Designing a nanobody against LSm3

The target is U6 snRNA-associated Sm-like protein LSm3, from Dikarya: MADAVEDAGSVSEPMDLVRLLLDEVVCVKLRGDRELKGRLHAYDSHCNLVLGEVEETIYVVDDEDTEEDDLKTISRKSEMLFVRGDSVVLISPFTRS

Our starting nanobody, numbered sequentially along its chain, is: EVQLVESGGGLVQPGGSLRLSCAASGFTFSDYWMSWVRQAPGKGLEWVATINQDGSGKYYVDSVKGRFTISRDNAKKSLYLQMNSLRAEDTAVYYCARVDFDSPGYTLDDQLKHRGQGTLVTVSS

Predicted starting complex, target first:
Amino acid sequence: MADAVEDAGSVSEPMDLVRLLLDEVVCVKLRGDRELKGRLHAYDSHCNLVLGEVEETIYVVDDEDTEEDDLKTISRKSEMLFVRGDSVVLISPFTRS
Amino acid sequence: EVQLVESGGGLVQPGGSLRLSCAASGFTFSDYWMSWVRQAPGKGLEWVATINQDGSGKYYVDSVKGRFTISRDNAKKSLYLQMNSLRAEDTAVYYCARVDFDSPGYTLDDQLKHRGQGTLVTVSS
Repeated sequence: MADAVEDAGSVSEPMDLVRLLLDEVVCVKLRGDRELKGRLHAYDSHCNLVLGEVEETIYVVDDEDTEEDDLKTISRKSEMLFVRGDSVVLISPFTRS
Repeated sequence: EVQLVESGGGLVQPGGSLRLSCAASGFTFSDYWMSWVRQAPGKGLEWVATINQDGSGKYYVDSVKGRFTISRDNAKKSLYLQMNSLRAEDTAVYYCARVDFDSPGYTLDDQLKHRGQGTLVTVSS
């Protein structure tokens, strides 16, 4: 009996990469300068995602205080977030190196 | 119109089991991901479990993993939650919800706005 088996070392379709990230902590860049960090619980063929333990980074421009940095960030947390696939720009493994 | 009707709640002892059902109508059930969410007295809405369109993907909040099983029957337009090894902390009103990925918000209330009236589960000795 064969499960859905991927060829070793072969990642030829975009959704093959997402499959490898199931149950891993991922970084998801969304349209509109939204960035999410969360555990990938599920996805579908349209790249709709379910993320858990989500931390969202929101970039805010602050003219009054930005001599060196023109961006500030606000962090927002959710236990869970459903992400529409056509809002997804990039999905990558979360690494702390 | 989207209609979701939960049933199967009740009083159960710790360690017991209960099976919740949800009847869906007013939309193409098989096109949507479905979720169970719950609300304990005095608390906000908590996500419990979600299932994709054909049931091939199921996932759960960590606190219920290994104890709860989500399932669906697209021919019957029904969603289910099998709850085993129940604990007092599982006491809540449970809601069947359709996942609306198009919601402009990102709170559970916004993304799961189409949900039923709920069914009460009480876990108590």

Every structure and every verdict on binding here comes from computation, and none from experiment.

We begin in the binder's CDR3 loop with leucine 108 to isoleucine and glutamine 111 to glutamate, a pair predicted to be tolerated, with little change. Both positions let go of target Phe82, but the pose shifts and binder Trp33, Trp47 and Tyr59 make new contacts, which may compensate. The starting design remains our best so far, the incumbent.

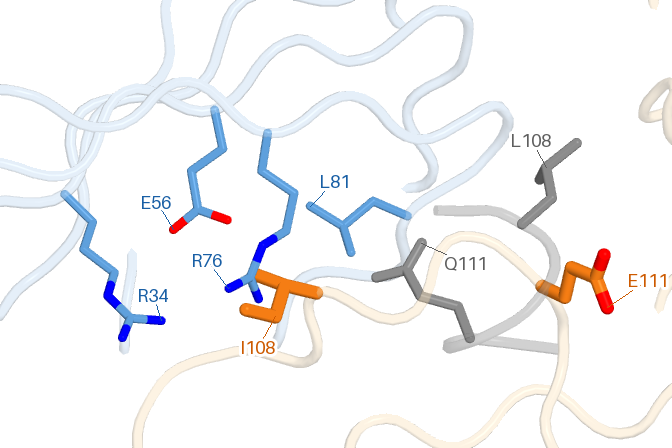
Leucine 108 to isoleucine and glutamine 111 to glutamate, overlaid in the new pose, with old side chains gray, new ones orange, and target residues including Arg34 and Leu81 blue. In every panel, a dashed line is a polar contact in that particular model; some don't hold up in repeat predictions, and the text doesn't count them.

Next in CDR3 come aspartate 102 to serine and serine 103 to aspartate. This variant scores far above the incumbent and takes its place. Where Asp102 rested against target Arg84, Ser102 makes backbone-to-backbone hydrogen bonds with target Phe82 and Arg84 in a shifted pose. Position 103, previously unengaged, hydrogen-bonds to target Ser87. Together, the replacements seem to seat the loop along a target strand.

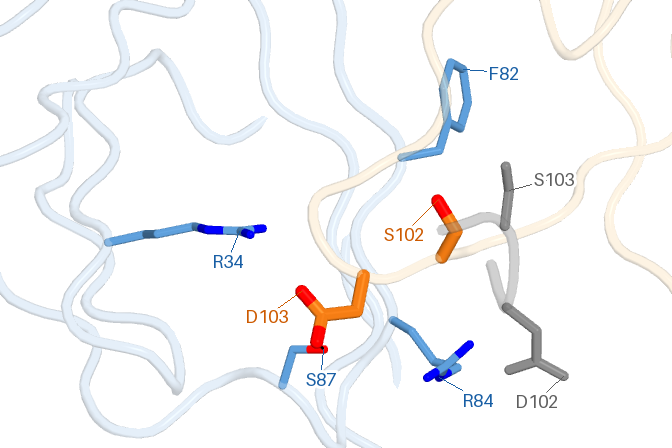
Aspartate 102 to serine and serine 103 to aspartate, with target Phe82, Arg84 and Ser87.

Tryptophan 33 to lysine in CDR1, with tyrosine 59 to valine in CDR2, is predicted to be severely damaging. The two rings covered target Leu22 and the strand from His41 to Asp44. Without them the binder cannot be placed reliably, perhaps because that surface needs broad aromatic cover.

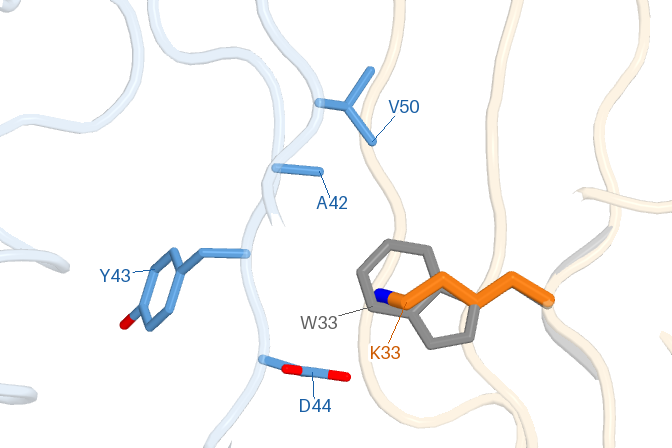
Tryptophan 33 to lysine, laid onto the earlier pose, with target Tyr43 and Asp44.

Back in CDR3, phenylalanine 101 to histidine with leucine 108 to isoleucine scores far below the incumbent. Phe101 lay against target Asn48, Val50, Phe82, Val83 and Arg84; the more polar histidine keeps only Arg84, and may suit this partly hydrophobic patch poorly. The pose shifts, and position 108 moves from target Phe82 to Leu81.

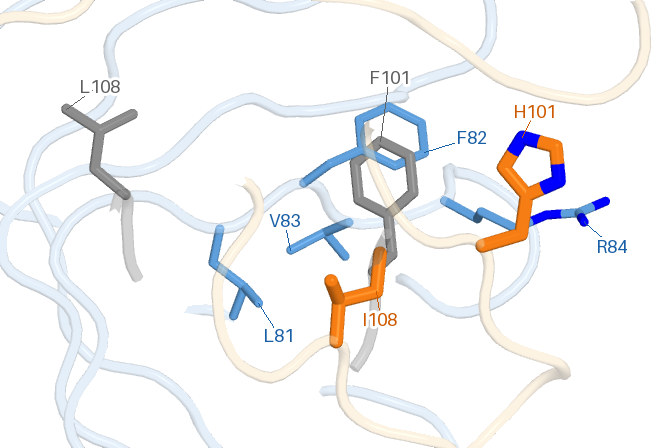
Phenylalanine 101 to histidine and leucine 108 to isoleucine, overlaid near target Leu81 through Arg84.

Now take proline 104 to tyrosine and threonine 107 to leucine, in the same loop. The result is far inferior by the score. Pro104 leaned on target Arg34, whereas tyrosine only grazes target Arg31 and Gly32, and position 107 loses its faint contacts. The binder also moves, breaking the salt bridge from its Lys65 to target Asp23.

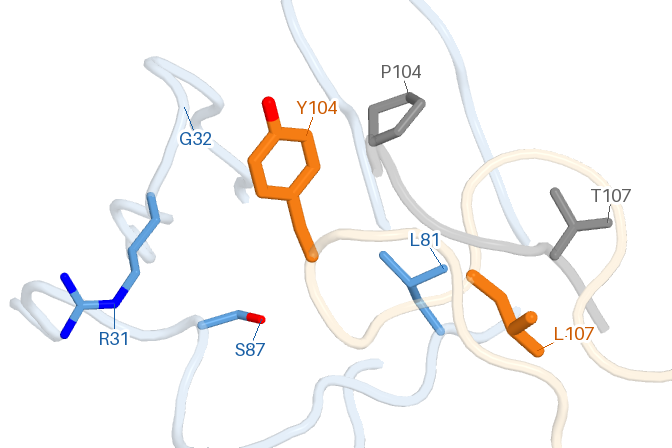
Proline 104 to tyrosine and threonine 107 to leucine, overlaid near target Arg31, Gly32 and Leu81.

Serine 102 to glycine with proline 104 to asparagine is predicted to destabilize the complex greatly. Position 102 loses its backbone bonds, and 104 leaves target Arg34. Both replacements give the backbone more freedom, so the loop may be too loose to hold its pairing.

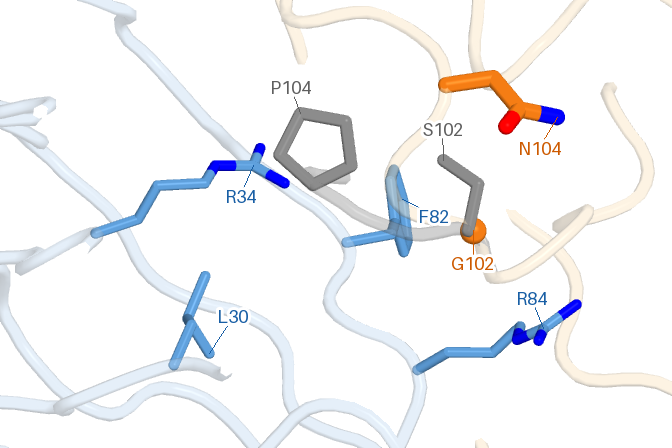
Serine 102 to glycine and proline 104 to asparagine, with target Arg34, Phe82 and Arg84.

What about valine 99 to tyrosine and phenylalanine 101 to arginine, early in CDR3? They score below the incumbent. Tyrosine extends valine's contact with target Phe82 to Val50 and Met80. But arginine abandons the phenylalanine's patch and merely brushes target Arg84, possibly repelled by its like charge. In the shifted pose, binder Ser102 loses its backbone bonds.

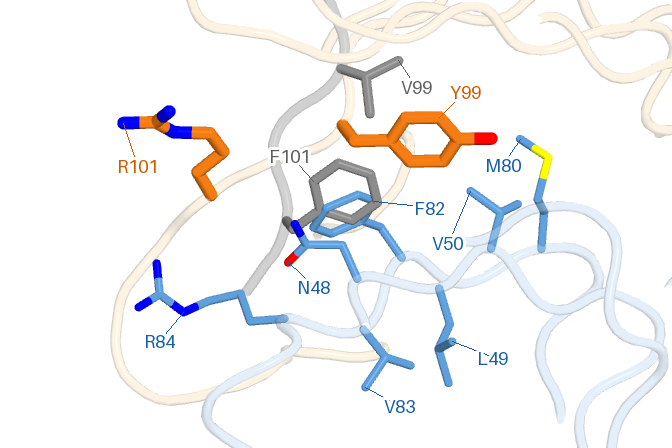
Valine 99 to tyrosine and phenylalanine 101 to arginine, with target Val50, Phe82 and Arg84.

Serine 102 to glutamate with glycine 105 to leucine is predicted to be highly damaging. Gly105 skimmed target Leu81 through Val83, while leucine meets target Arg34 instead, and Glu102 makes neither of serine's backbone bonds. The larger side chains may disturb how CDR3 lies along the strand.

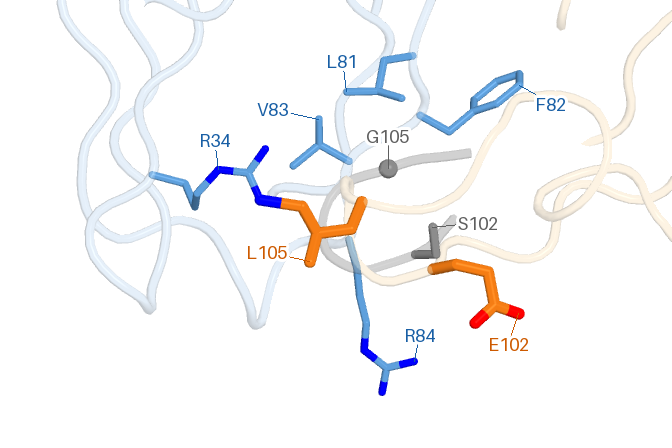
Serine 102 to glutamate and glycine 105 to leucine, with target Arg34, Phe82 and Arg84.

Proline 104 to glutamate and leucine 112 to methionine, both in CDR3, prove superior by the score, and we carry both forward. Proline's packing against target Arg34 gives way to a backbone hydrogen bond, and a negative charge plausibly suits that neighbor. Position 112 has no stable contact before or after, so any contribution there is unexplained.

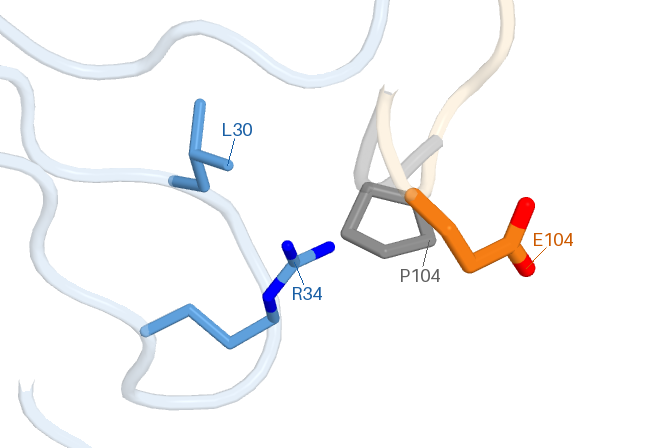
Proline 104 to glutamate, with target Leu30 and Arg34.

With phenylalanine 101 to valine and tyrosine 106 to leucine, the variant scores far below the new incumbent. Leu106 preserves tyrosine's backbone bond to target Phe82. Valine is hydrophobic but no longer reaches target Val50, and binder Ser102 loses its bond to Phe82, suggesting that size matters at 101.

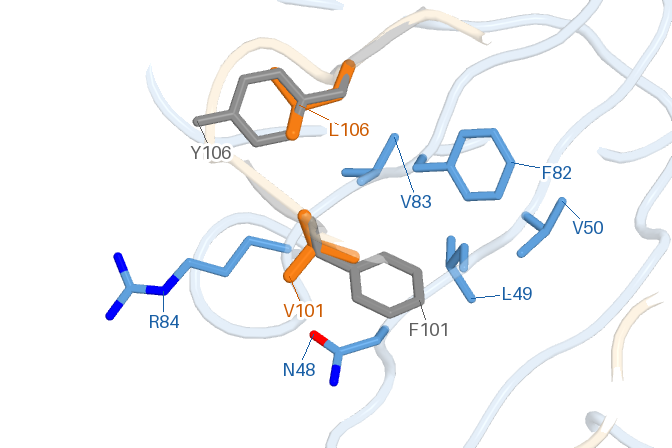
Phenylalanine 101 to valine and tyrosine 106 to leucine, with target Val50 and Phe82.

Tyrosine 59 to valine with tyrosine 106 to valine is predicted to be strongly destabilizing. Position 106 again keeps its backbone bond. In CDR2, Val59 retains target His41 but loses Leu22, Ala42 and the hydrogen bond to the Tyr43 backbone, as we might expect of a short side chain without a hydroxyl.

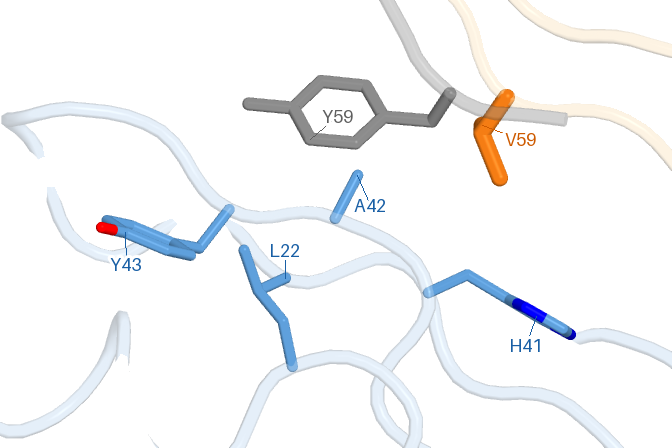
Tyrosine 59 to valine, with target Leu22, His41, Ala42 and Tyr43.

Serine 102 to aspartate and glutamate 104 to proline restore two starting residues, and the variant is far inferior by the score. Asp102 keeps both backbone bonds, while Pro104 trades the hydrogen bond with target Arg34 for packing. Such modest changes do not explain so large a drop.

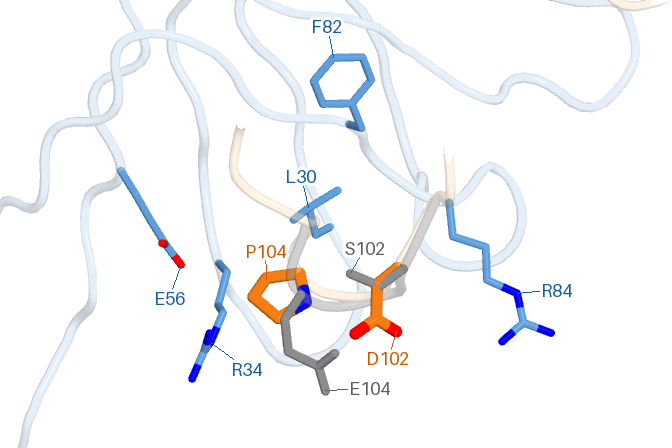
Serine 102 to aspartate and glutamate 104 to proline, with target Arg34, Phe82 and Arg84.

Further along CDR3, tyrosine 106 to glutamate with leucine 108 to isoleucine scores below the incumbent. The backbone bond at 106 survives, and position 108 adds target Met80 to Phe82. The cost may lie elsewhere, since binder Tyr59 and Asp103 lose their packing against target Leu22 and Ser87, respectively.

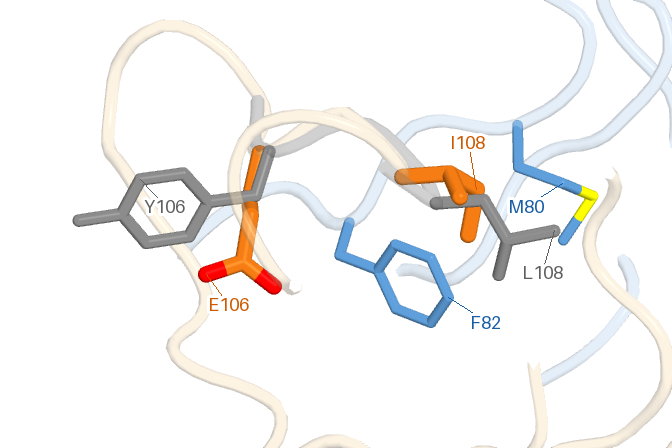
Tyrosine 106 to glutamate and leucine 108 to isoleucine, with target Met80 and Phe82.

For phenylalanine 101 to histidine with serine 102 to valine, the prediction is severe damage. His101 holds only target Phe82. Val102 gains hydrophobic contact with target Leu81 and Val83 but loses the backbone bond to Arg84. The pose shifts, and binder framework residues Asp62 and Lys65 lose their salt bridges to target Arg39 and Asp23.

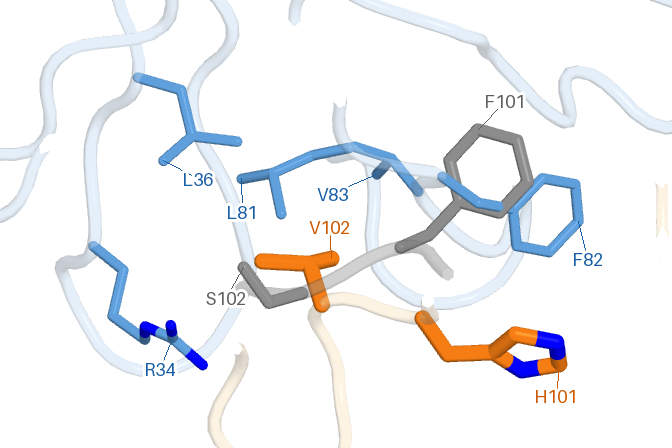
Phenylalanine 101 to histidine and serine 102 to valine, overlaid near target Leu81 through Val83.

Tyrosine 106 to leucine with glutamine 111 to alanine is predicted to be advantageous, and becomes the incumbent. Both positions keep their hold on target Phe82, 106 by its backbone and 111 by packing. Binder Met112 now reaches that ring too, perhaps because the smaller residues make room. Binder Trp33 gains a hydrogen bond to target Asp44, while binder Asp103 loses one to target Ser87.

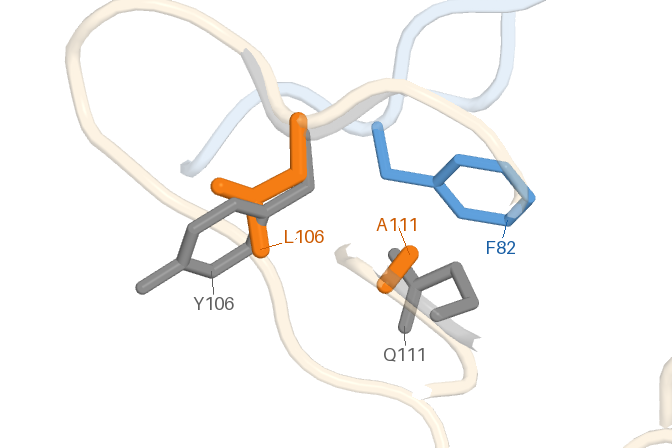
Tyrosine 106 to leucine and glutamine 111 to alanine, with target Phe82.

Tyrosine 59 to isoleucine with glycine 105 to leucine scores far below this incumbent. Ile59 gains target Val50 but gives up Leu22 and the bond to Tyr43. Leu105 presses against target Leu30, Leu36 and Val83, where glycine made only light contact with the strand. The pose shifts and other contacts break, apparently outweighing the new hydrophobic packing.

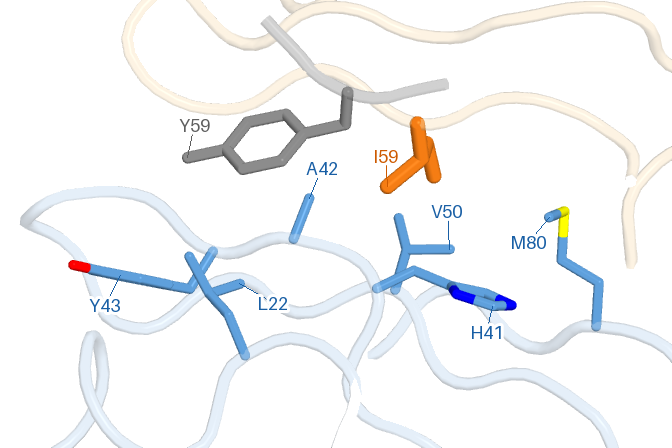
Tyrosine 59 to isoleucine, with target Leu22, His41, Tyr43 and Val50.

At the same positions, tyrosine 59 to phenylalanine and glycine 105 to arginine are predicted to destabilize the complex sharply. Phe59 keeps the ring contacts but lacks the hydroxyl to bond with target Tyr43. Arg105 forms a salt bridge with target Glu56, yet brings positive charge near target Arg34 and Arg76. Either replacement could be responsible.

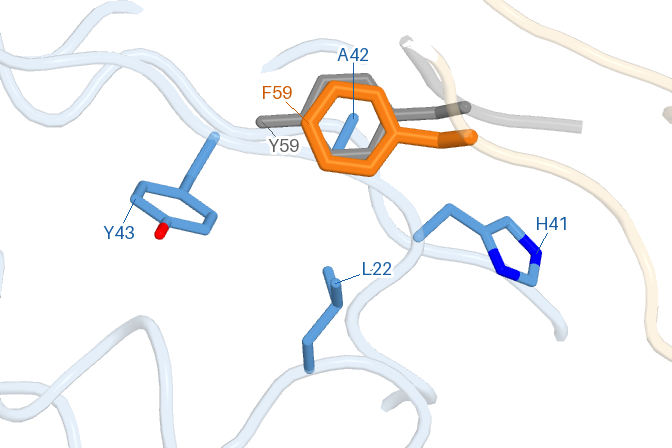
Tyrosine 59 to phenylalanine, with target Leu22, His41, Ala42 and Tyr43.

Serine 102 to aspartate and glutamate 104 to proline, now applied to the current incumbent, are inferior by the score. Asp102 keeps its backbone bonds and gains a salt bridge to target Arg84, but binder Asp103 loses its own bridge there and its backbone bond to target Ser87. The neighboring acids may compete. Pro104 again gives up the hydrogen bond to target Arg34.

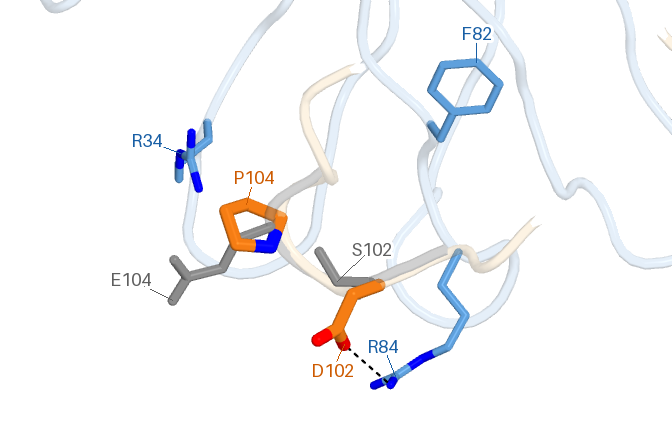
Serine 102 to aspartate and glutamate 104 to proline, beside target Arg34, Phe82 and Arg84.

The best design therefore carries Ser102, Asp103, Glu104, Leu106, Ala111 and Met112. It scores far above the start, with a confidently predicted interface, and its sequence is: EVQLVESGGGLVQPGGSLRLSCAASGFTFSDYWMSWVRQAPGKGLEWVATINQDGSGKYYVDSVKGRFTISRDNAKKSLYLQMNSLRAEDTAVYYCARVDFSDEGLTLDDAMKHRGQGTLVTVSS

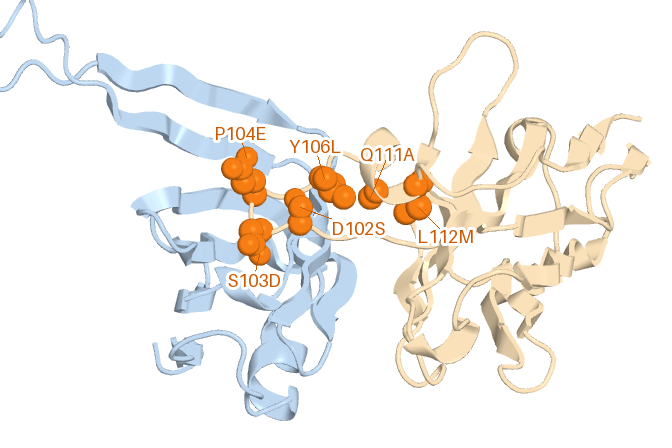
The final complex, with target pale blue, binder pale orange, and side chains changed from the start as orange spheres.

So what does this target want? The predictions favor a CDR3 that pairs with the target backbone, through binder position 102 at target Phe82 and Arg84 and through 106 at Phe82. They favor surrounding that Phe82 ring with nonpolar side chains, here binder Val99, Phe101, Leu108, Ala111 and Met112. Position 101 appears to need a large hydrophobic ring, while 106 and 111 accept smaller residues than they started with. The preferred loop has serine at 102, acids at 103 and 104 near target Arg84 and Arg34, and glycine at 105.

Outside CDR3, the predictions favor keeping binder Trp33 and Tyr59, aromatics that also donate hydrogen bonds, over target His41 to Asp44, supported by framework Trp47 and the salt bridges of binder Asp62 and Lys65. They disfavor losing tyrosine at 59, small or polar residues at 101, bulk at 105, and positive charge beside the target's arginines. Because the replacements all come in pairs, each single-position preference remains an inference.